Editing a nanobody against a Capnocytophaga aspartyl protease

The starting design was a 125-residue nanobody (VHH) modelled on an aspartyl protease from Capnocytophaga, which it gripped mainly through its CDR3 loop. All structures and changes in binding described here were predicted, not measured.

Target sequence: MGHTLKKFLIKKKGYVSVSLESIDTLHFILYATVNGKSGRFILDTGASNTCIGENWADYFELIAERSEIRATGAGTDTLKTQTSVGNSLQIGDVIIKKQPLLIFDLSHINRALAEFGAEPVQGIIGADILLKKKAVIDYAQSQLYLQRR

Starting nanobody: QVQLQESGGGLVQAGGSLRLSCAASGRTFSSYGMGWFRQAPGKEREFVAAINWDGGLTKYVDSVKGRFTISRDNSKNTVYLEMNSLKPEDTAVYYCGATLLSSVVSGHPGFYAYWGQGTQVTVSS

Modelled complex:
């Protein structure tokens, strides 16, 4: 089944395949390149936006911008969130230019991963990418398929 | 950011039932994985149950399997814990937690960034 699906997507629908690492916490991990620098990323279908851990913003050469998001409380209508725009994101042979990325504190996640013996992750690939590239996830074969165009 | 508030705790006789609720406000609830944890006096916070973002996956600690049920209603931004056949050892403060890693279920509290204030459950014999 997985071999037939892979053949169909790659040969008939213009997809590329990316291998996923499954770790003991049942997270899927993939490697991606941001602005020419490689990192480990959790793949999370429930995450609305792709994000980078704040400790790696300089490593990935991100230029942070503040964005205004309306917030409740404390006499202000805005909550400032760090974002970065204009980034190049590459997953396998798929290159996505001008990709917005959130910058977020992932240190608690990496501390928890270390207790399971896992290497740290530099970010989370979310639904924004998966929807944009019409992703298919084959859990049985640990493969991510992304549409090239 | 999500803000969480538990409710539904109280005093109940052994063998009885309670339903806990955790209401979420702030950012989109449906983007989070949710968990229930509990803490008895002098003990570390321990895992009870977890549910992924759409409710398709659940996980329970062995001591509550068959007695407790986690569920969620994303239209009401609420996660529930139905507790049946309660035992004195279930006595604790129950906390709900939310995690950005929403597609799987985890019993490790370190993955949860947001927590409610807790609700007391006391099971008398």
């Amino acid at each position: 089944m997985g071999h037939t699906l892979k053949k169909f997507l790659i040969k008939k629908k213009g997809y590329v395949s990316v291998s996923l690492e499954s770790i003991d916490t049942l997270h899927f991990i993939l490697y991606a390149t941001v602005n020419g620098k490689s990192g480990r990323f959790i793949l999370d279908t429930g995450a609305s936006n792709t994000c980078i851990g704040e400790n790696w913003a300089d490593y990935f050469e991100l230029i942070a911008e503040r964005s205004e998001i309306r917030a409740t409380g404390a006499g202000t209508d805005t909550l400032k969130t760090q974002t970065s725009v204009g980034n190049s994101l590459q997953i396998g042979d798929v290159i996505i230019k001008k990709q917005p990325l959130l910058i977020f504190d992932l240190s608690h996640i990496n501390r928890a991963l270390a207790e399971f013996g896992a290497e740290p992750v530099q970010g989370i690939i979310g639904a924004d990418i998966l929807l944009k590239k019409k992703a298919v996830i084959d859990y049985a074969q640990s493969q991510l398929y992304l549409q090239r165009r | 950011q999500v803000q969480l508030q538990e409710s539904g705790g109280g005093l109940v006789q052994a063998g009885g039932s309670l339903r806990l609720s955790c209401a979420a406000s702030g950012r989109t609830f449906s983007s989070y994985g949710m968990g229930w944890f509990r803490q008895a006096p002098g003990k570390e916070r321990e895992f009870v149950a977890a549910i992924n973002w759409d409710g398709g996956l659940t996980k329970y600690v062995d001591s509550v399997k068959g007695r407790f049920t986690i569920s969620r209603d994303n239209s009401k931004n609420t996660v529930y814990l139905e507790m049946n056949s309660l035992k004195p050892e279930d006595t604790a403060v129950y906390y709900c937690g939310a995690t950005l890693l929403s597609s799987v279920v985890s019993g490790h509290p370190g993955f949860y960034a947001y927590w409610g204030q807790g609700t007391q459950v006391t099971v008398s014999s």

Residues are numbered sequentially along each chain, not by an antibody scheme. In CDR3, L101 lay against the target's H27, I42, I109 and I124, and V104 also met target H27. S102 and S103 hydrogen-bonded to D44 in a target loop. The nanobody's F111, H108 and A113 rested along a target helix, while S31 in CDR1 bonded to target S48 and W53 in CDR2 covered target G46. Each candidate was made from, and compared with, the best design so far, called the parent.

The first candidate combined S103D, H108L and F111H in CDR3, and it underperformed badly in silico. It could not be placed reliably on the target, so only the old contacts offer clues. S103 had bonded to target D44, which an aspartate might repel. The nanobody's H108 had bonded to target E115, which a leucine side chain cannot do, and F111 had occupied a largely hydrophobic patch less suited to histidine. Any of the three could have been responsible.

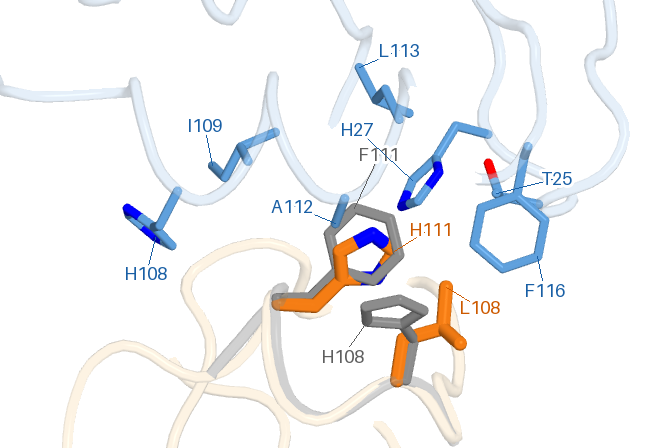
F111H and H108L, laid onto the parent's pose near target H27, I109, A112 and F116, with old side chains in gray, new ones in orange and target residues in blue. In every panel, a dashed line is a polar contact in that particular model; the text follows the consensus of the predictions, so the two can differ.

R27A in CDR1, together with W53F in CDR2, was predicted to improve binding. Neither arginine nor alanine at position 27 kept a consistent hold on the target, and phenylalanine covered target G46 as tryptophan had. The nanobody settled a little differently, but the contacts do not explain the gain or assign it to either edit. Both were carried forward.

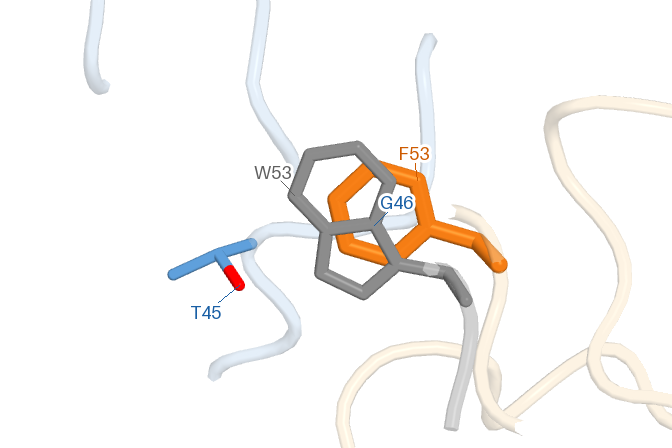
W53F beside target T45 and G46.

A27N left predicted binding essentially unchanged. The asparagine reached target L79, which the alanine had not done, but a polar amide probably gains little from lying against a leucine. The parent kept A27.

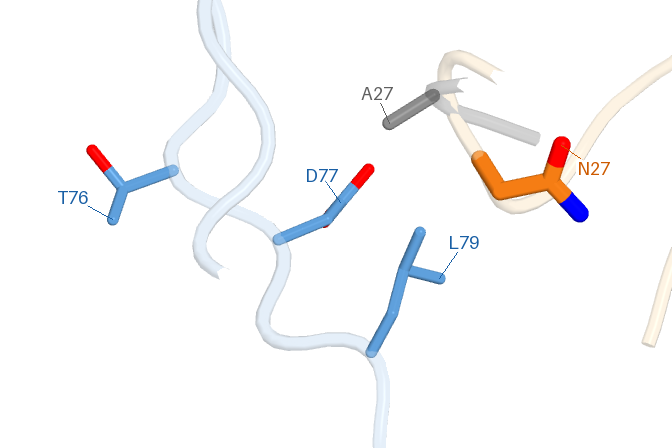
A27N near target T76, D77 and L79.

For A27R with the CDR3 edits T99I and G110Q, the predicted effect was strongly negative, and no dependable binding arrangement emerged. In the parent, A27 and T99 had no lasting contact with the target, while G110 skimmed the target's H108, I109 and A112. A glutamine might crowd that helix or alter the loop's turn, though its effect cannot be separated from the other two edits.

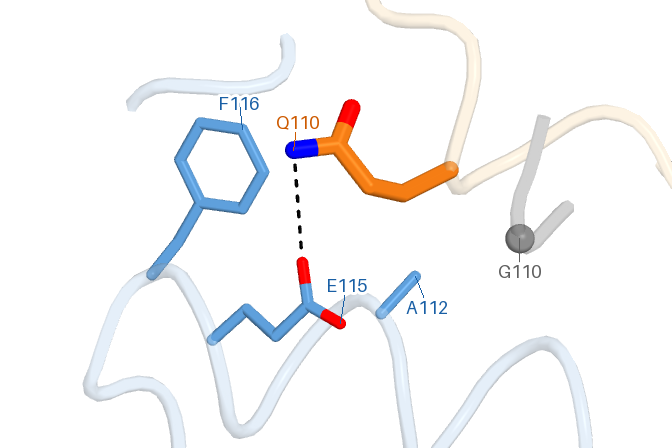
G110Q with target A112, E115 and F116.

G26L in CDR1 performed about as well as the parent in silico. Leucine added a contact with target T72 where glycine had made no regular one. This spot lay outside the main site, which may be why covering it brought no evident benefit. The edit was not kept.

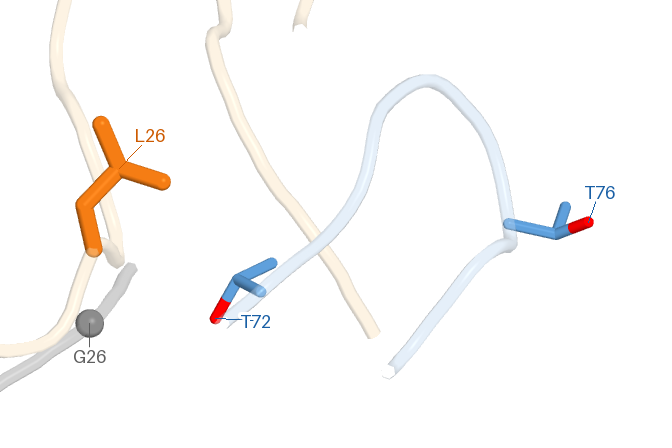
G26L near target T72 and T76.

A candidate carrying D54N in CDR2 and A113D and Y114P in CDR3 outperformed the parent in silico. Positions 54 and 114 stayed clear of the target, and D113 leaned on the target's H108 as alanine had. Aspartate can be a good neighbour for histidine, and proline can stiffen a loop, but the unchanged contacts establish neither explanation. All three edits entered the new parent.

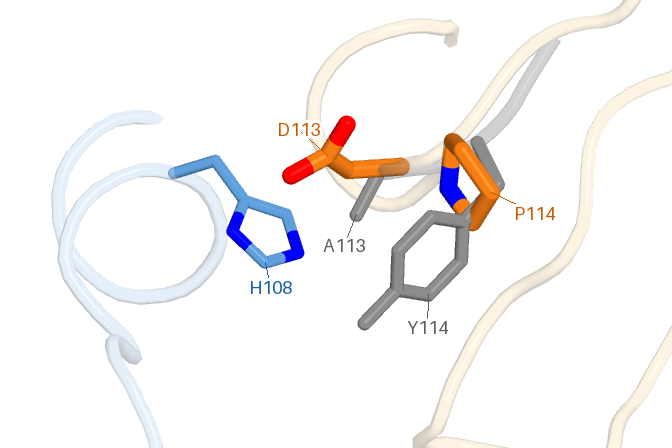
A113D and Y114P with target H108.

S30D and S31L in CDR1, combined with G110L, were predicted to impair binding severely. Position 30 traded a glancing contact with target G46 for one with S48. L31 lost the serine's hydrogen bond to target S48 and only brushed that residue and target N49 and F104. L110 pressed against target A112 and E115, the nanobody moved, and its H108 lost hold of those same two residues. The added bulk may have displaced the histidine, although the CDR1 edits could also have contributed.

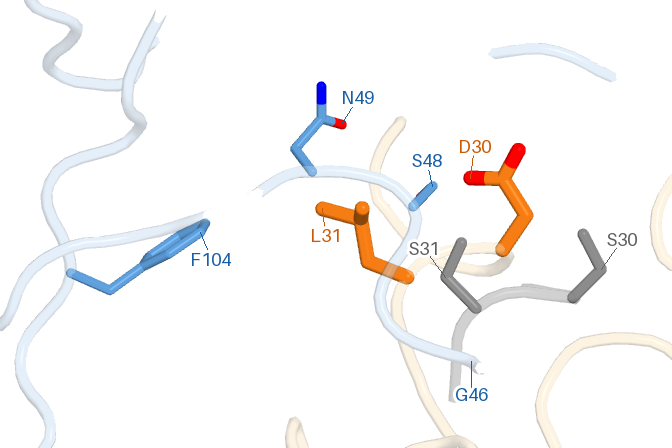
S31L and S30D near target G46, S48, N49 and F104.

The CDR3 edits S102G, F111L and Y112F together had a large negative predicted effect. G102 kept the backbone hydrogen bond to target D44 but lost the serine's bond and close fit to G46. F111 had spanned the target's T25, H27, I109, A112, L113 and F116, whereas leucine reached only I109 and A112. Position 112 grazed target H108 with either ring. The losses at 102 and 111 were the likelier causes.

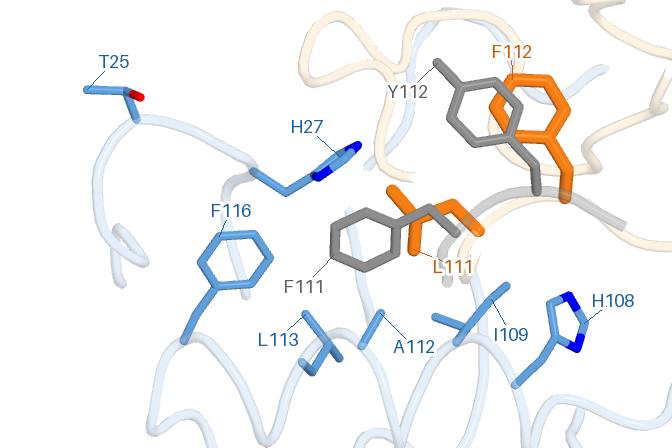
F111L and Y112F with target T25, H27, H108, I109, A112, L113 and F116.

G110E paired with D113V fell far short of the parent in silico. The glutamate lay against target A112 and brought its negative charge close to target E115, while V113 preserved the contact with target H108. Repulsion is a plausible contributor, but the uncharged glutamine and leucine at 110 had also appeared in poor candidates. A need for glycine's small size or flexibility would fit all three, although none was tested alone.

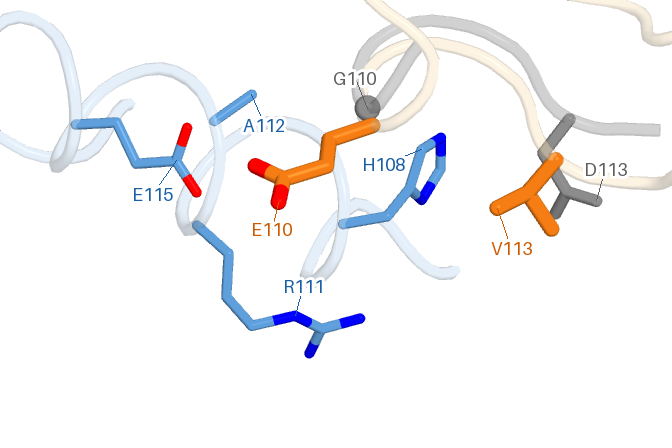
G110E and D113V alongside target H108, R111, A112 and E115.

With G26P, F53Y and F111M, the predicted effect was negative. Proline met target A71 and L79, in an area the glycine had only skirted, and Y53 still covered target G46. Methionine at 111 retained just T25 and A112 of the phenylalanine's target partners. As with leucine, this suggested that a hydrophobic chain could not replace the broad ring, though the other edits may have shared in the loss.

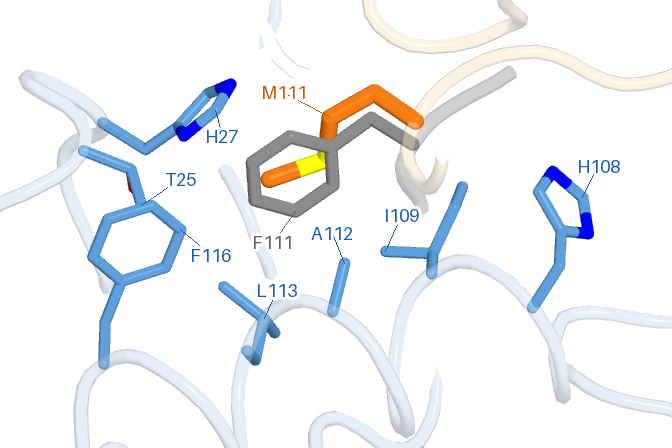
F111M with target T25, H27, I109, A112, L113 and F116.

V104Y, a single edit in CDR3, was predicted to improve binding. Valine had touched only target H27. Tyrosine kept that contact, extended across target I42, L43 and D44, and hydrogen-bonded to the backbone of target F28 and L43, with some repositioning of the nanobody. The ring probably filled space that valine had left open, while its hydroxyl could satisfy polar backbone groups there. This candidate became the parent.

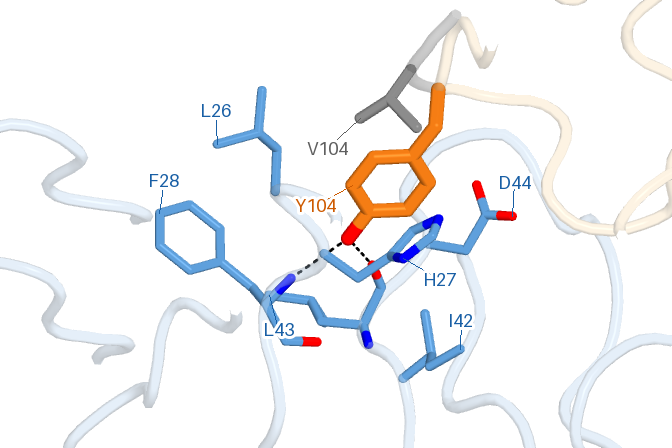
V104Y among target H27, F28, I42, L43 and D44.

Y104M underperformed by a wide margin in silico. Methionine gave up all of the tyrosine's contacts, including both hydrogen bonds, and rested on target L26 instead. Like valine, it offered a nonpolar surface with neither ring nor hydroxyl, which suggested that this site favored shape and hydrogen bonding together. Y104 stayed.

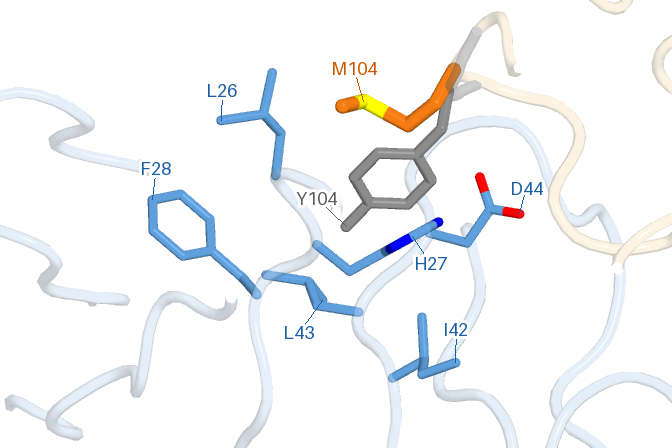
Y104M with target L26, H27, F28, I42, L43 and D44.

On its own, S103R was predicted to impair binding. Arginine preserved the backbone hydrogen bond to target D44 but lost the serine's side-chain bond to it, reaching instead to bond with target T45 and Y139 and lie against the latter. A positive charge near an aspartate might look attractive, yet the short hydroxyl side chain apparently suited the geometry better.

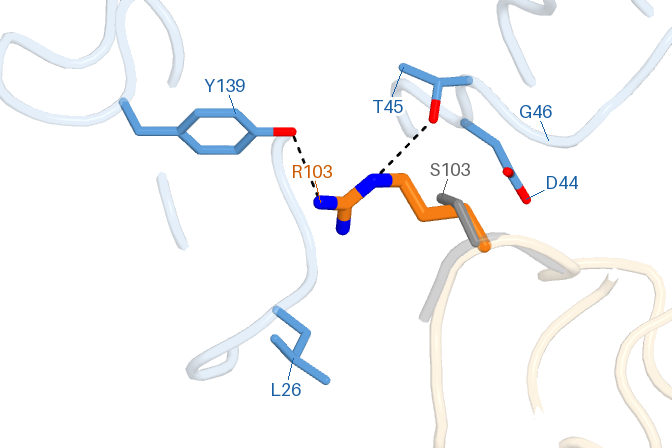
S103R near target D44, T45, G46 and Y139.

The combination of F53I, S102V and Y104R had a strongly negative predicted effect. I53 still met target G46. V102 kept its backbone bond to target D44 and sat against G46 and A47, but lost the serine's hydrogen bonds to their backbone. R104 bonded to the backbone of target L26 and lay along L26, H27 and Y139, abandoning the tyrosine's bonds. The nanobody also shifted, bringing its S103 against target D44 and T45 and parting its H108 from target A112. Given the methionine result, losing Y104 probably accounted for some of the decline.

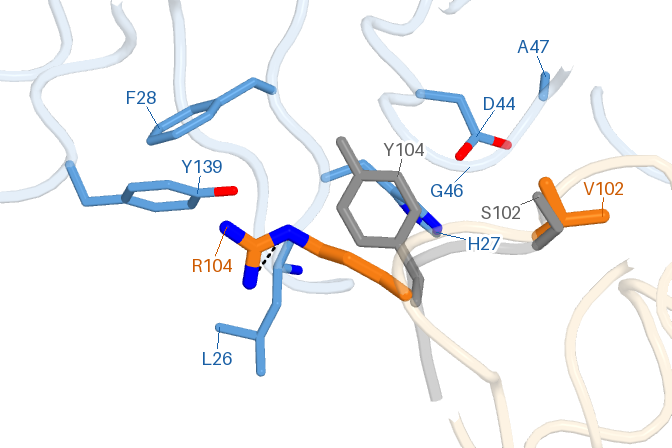
Y104R and S102V with target L26, H27, F28, D44, G46, A47 and Y139.

G26D made no appreciable difference to predicted binding. The aspartate only brushed target L79, and the nanobody's F111 lost its contact with target T25. As with G26L, the position seemed tolerant, and the parent was retained.

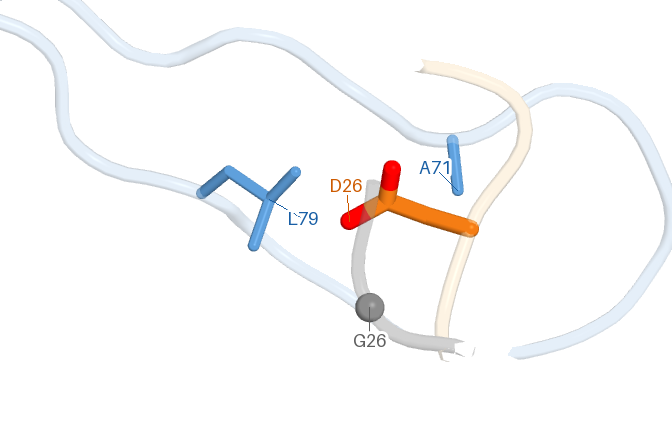
G26D near target A71 and L79.

The best design overall was the candidate that introduced V104Y. It carried R27A, W53F, D54N, V104Y, A113D and Y114P, had a confidently modelled interface, and far outperformed the starting design in silico.

Final nanobody: QVQLQESGGGLVQAGGSLRLSCAASGATFSSYGMGWFRQAPGKEREFVAAINFNGGLTKYVDSVKGRFTISRDNSKNTVYLEMNSLKPEDTAVYYCGATLLSSYVSGHPGFYDPWGQGTQVTVSS

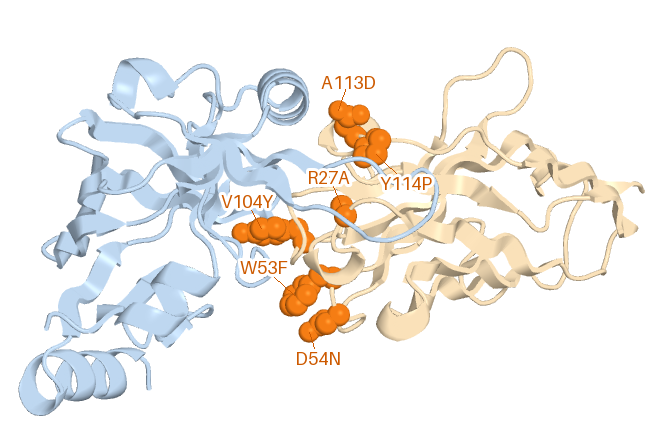
The whole final complex, with the target in pale blue, the nanobody in pale orange and side chains that differ from the start as orange spheres.

Against this target, the predictions favor an interface carried by CDR3. The clearest preferences, each supported by single edits, are tyrosine at 104, bonding to the backbone of target F28 and L43, and serine at 103, bonding to target D44. Combined edits suggest keeping a small hydroxyl at 102 for the target's G46 and A47 backbone, phenylalanine at 111 across the hydrophobic patch, and histidine at 108 beside target E115. The nanobody's L101 and L100, the latter against target F104, supply nonpolar contacts but were never varied. The best model also has F53 over target G46 and D113 beside target H108, though neither was shown to help alone.

The predictions argue against long side chains at 103 and against giving up the ring at 104 or 111. Less certainly, they disfavor bulk at 110, acidic groups facing target D44 or E115, and losing the nanobody's S31 bond to target S48. Extra peripheral contacts from nanobody positions 26 and 27 offered no clear predicted gain.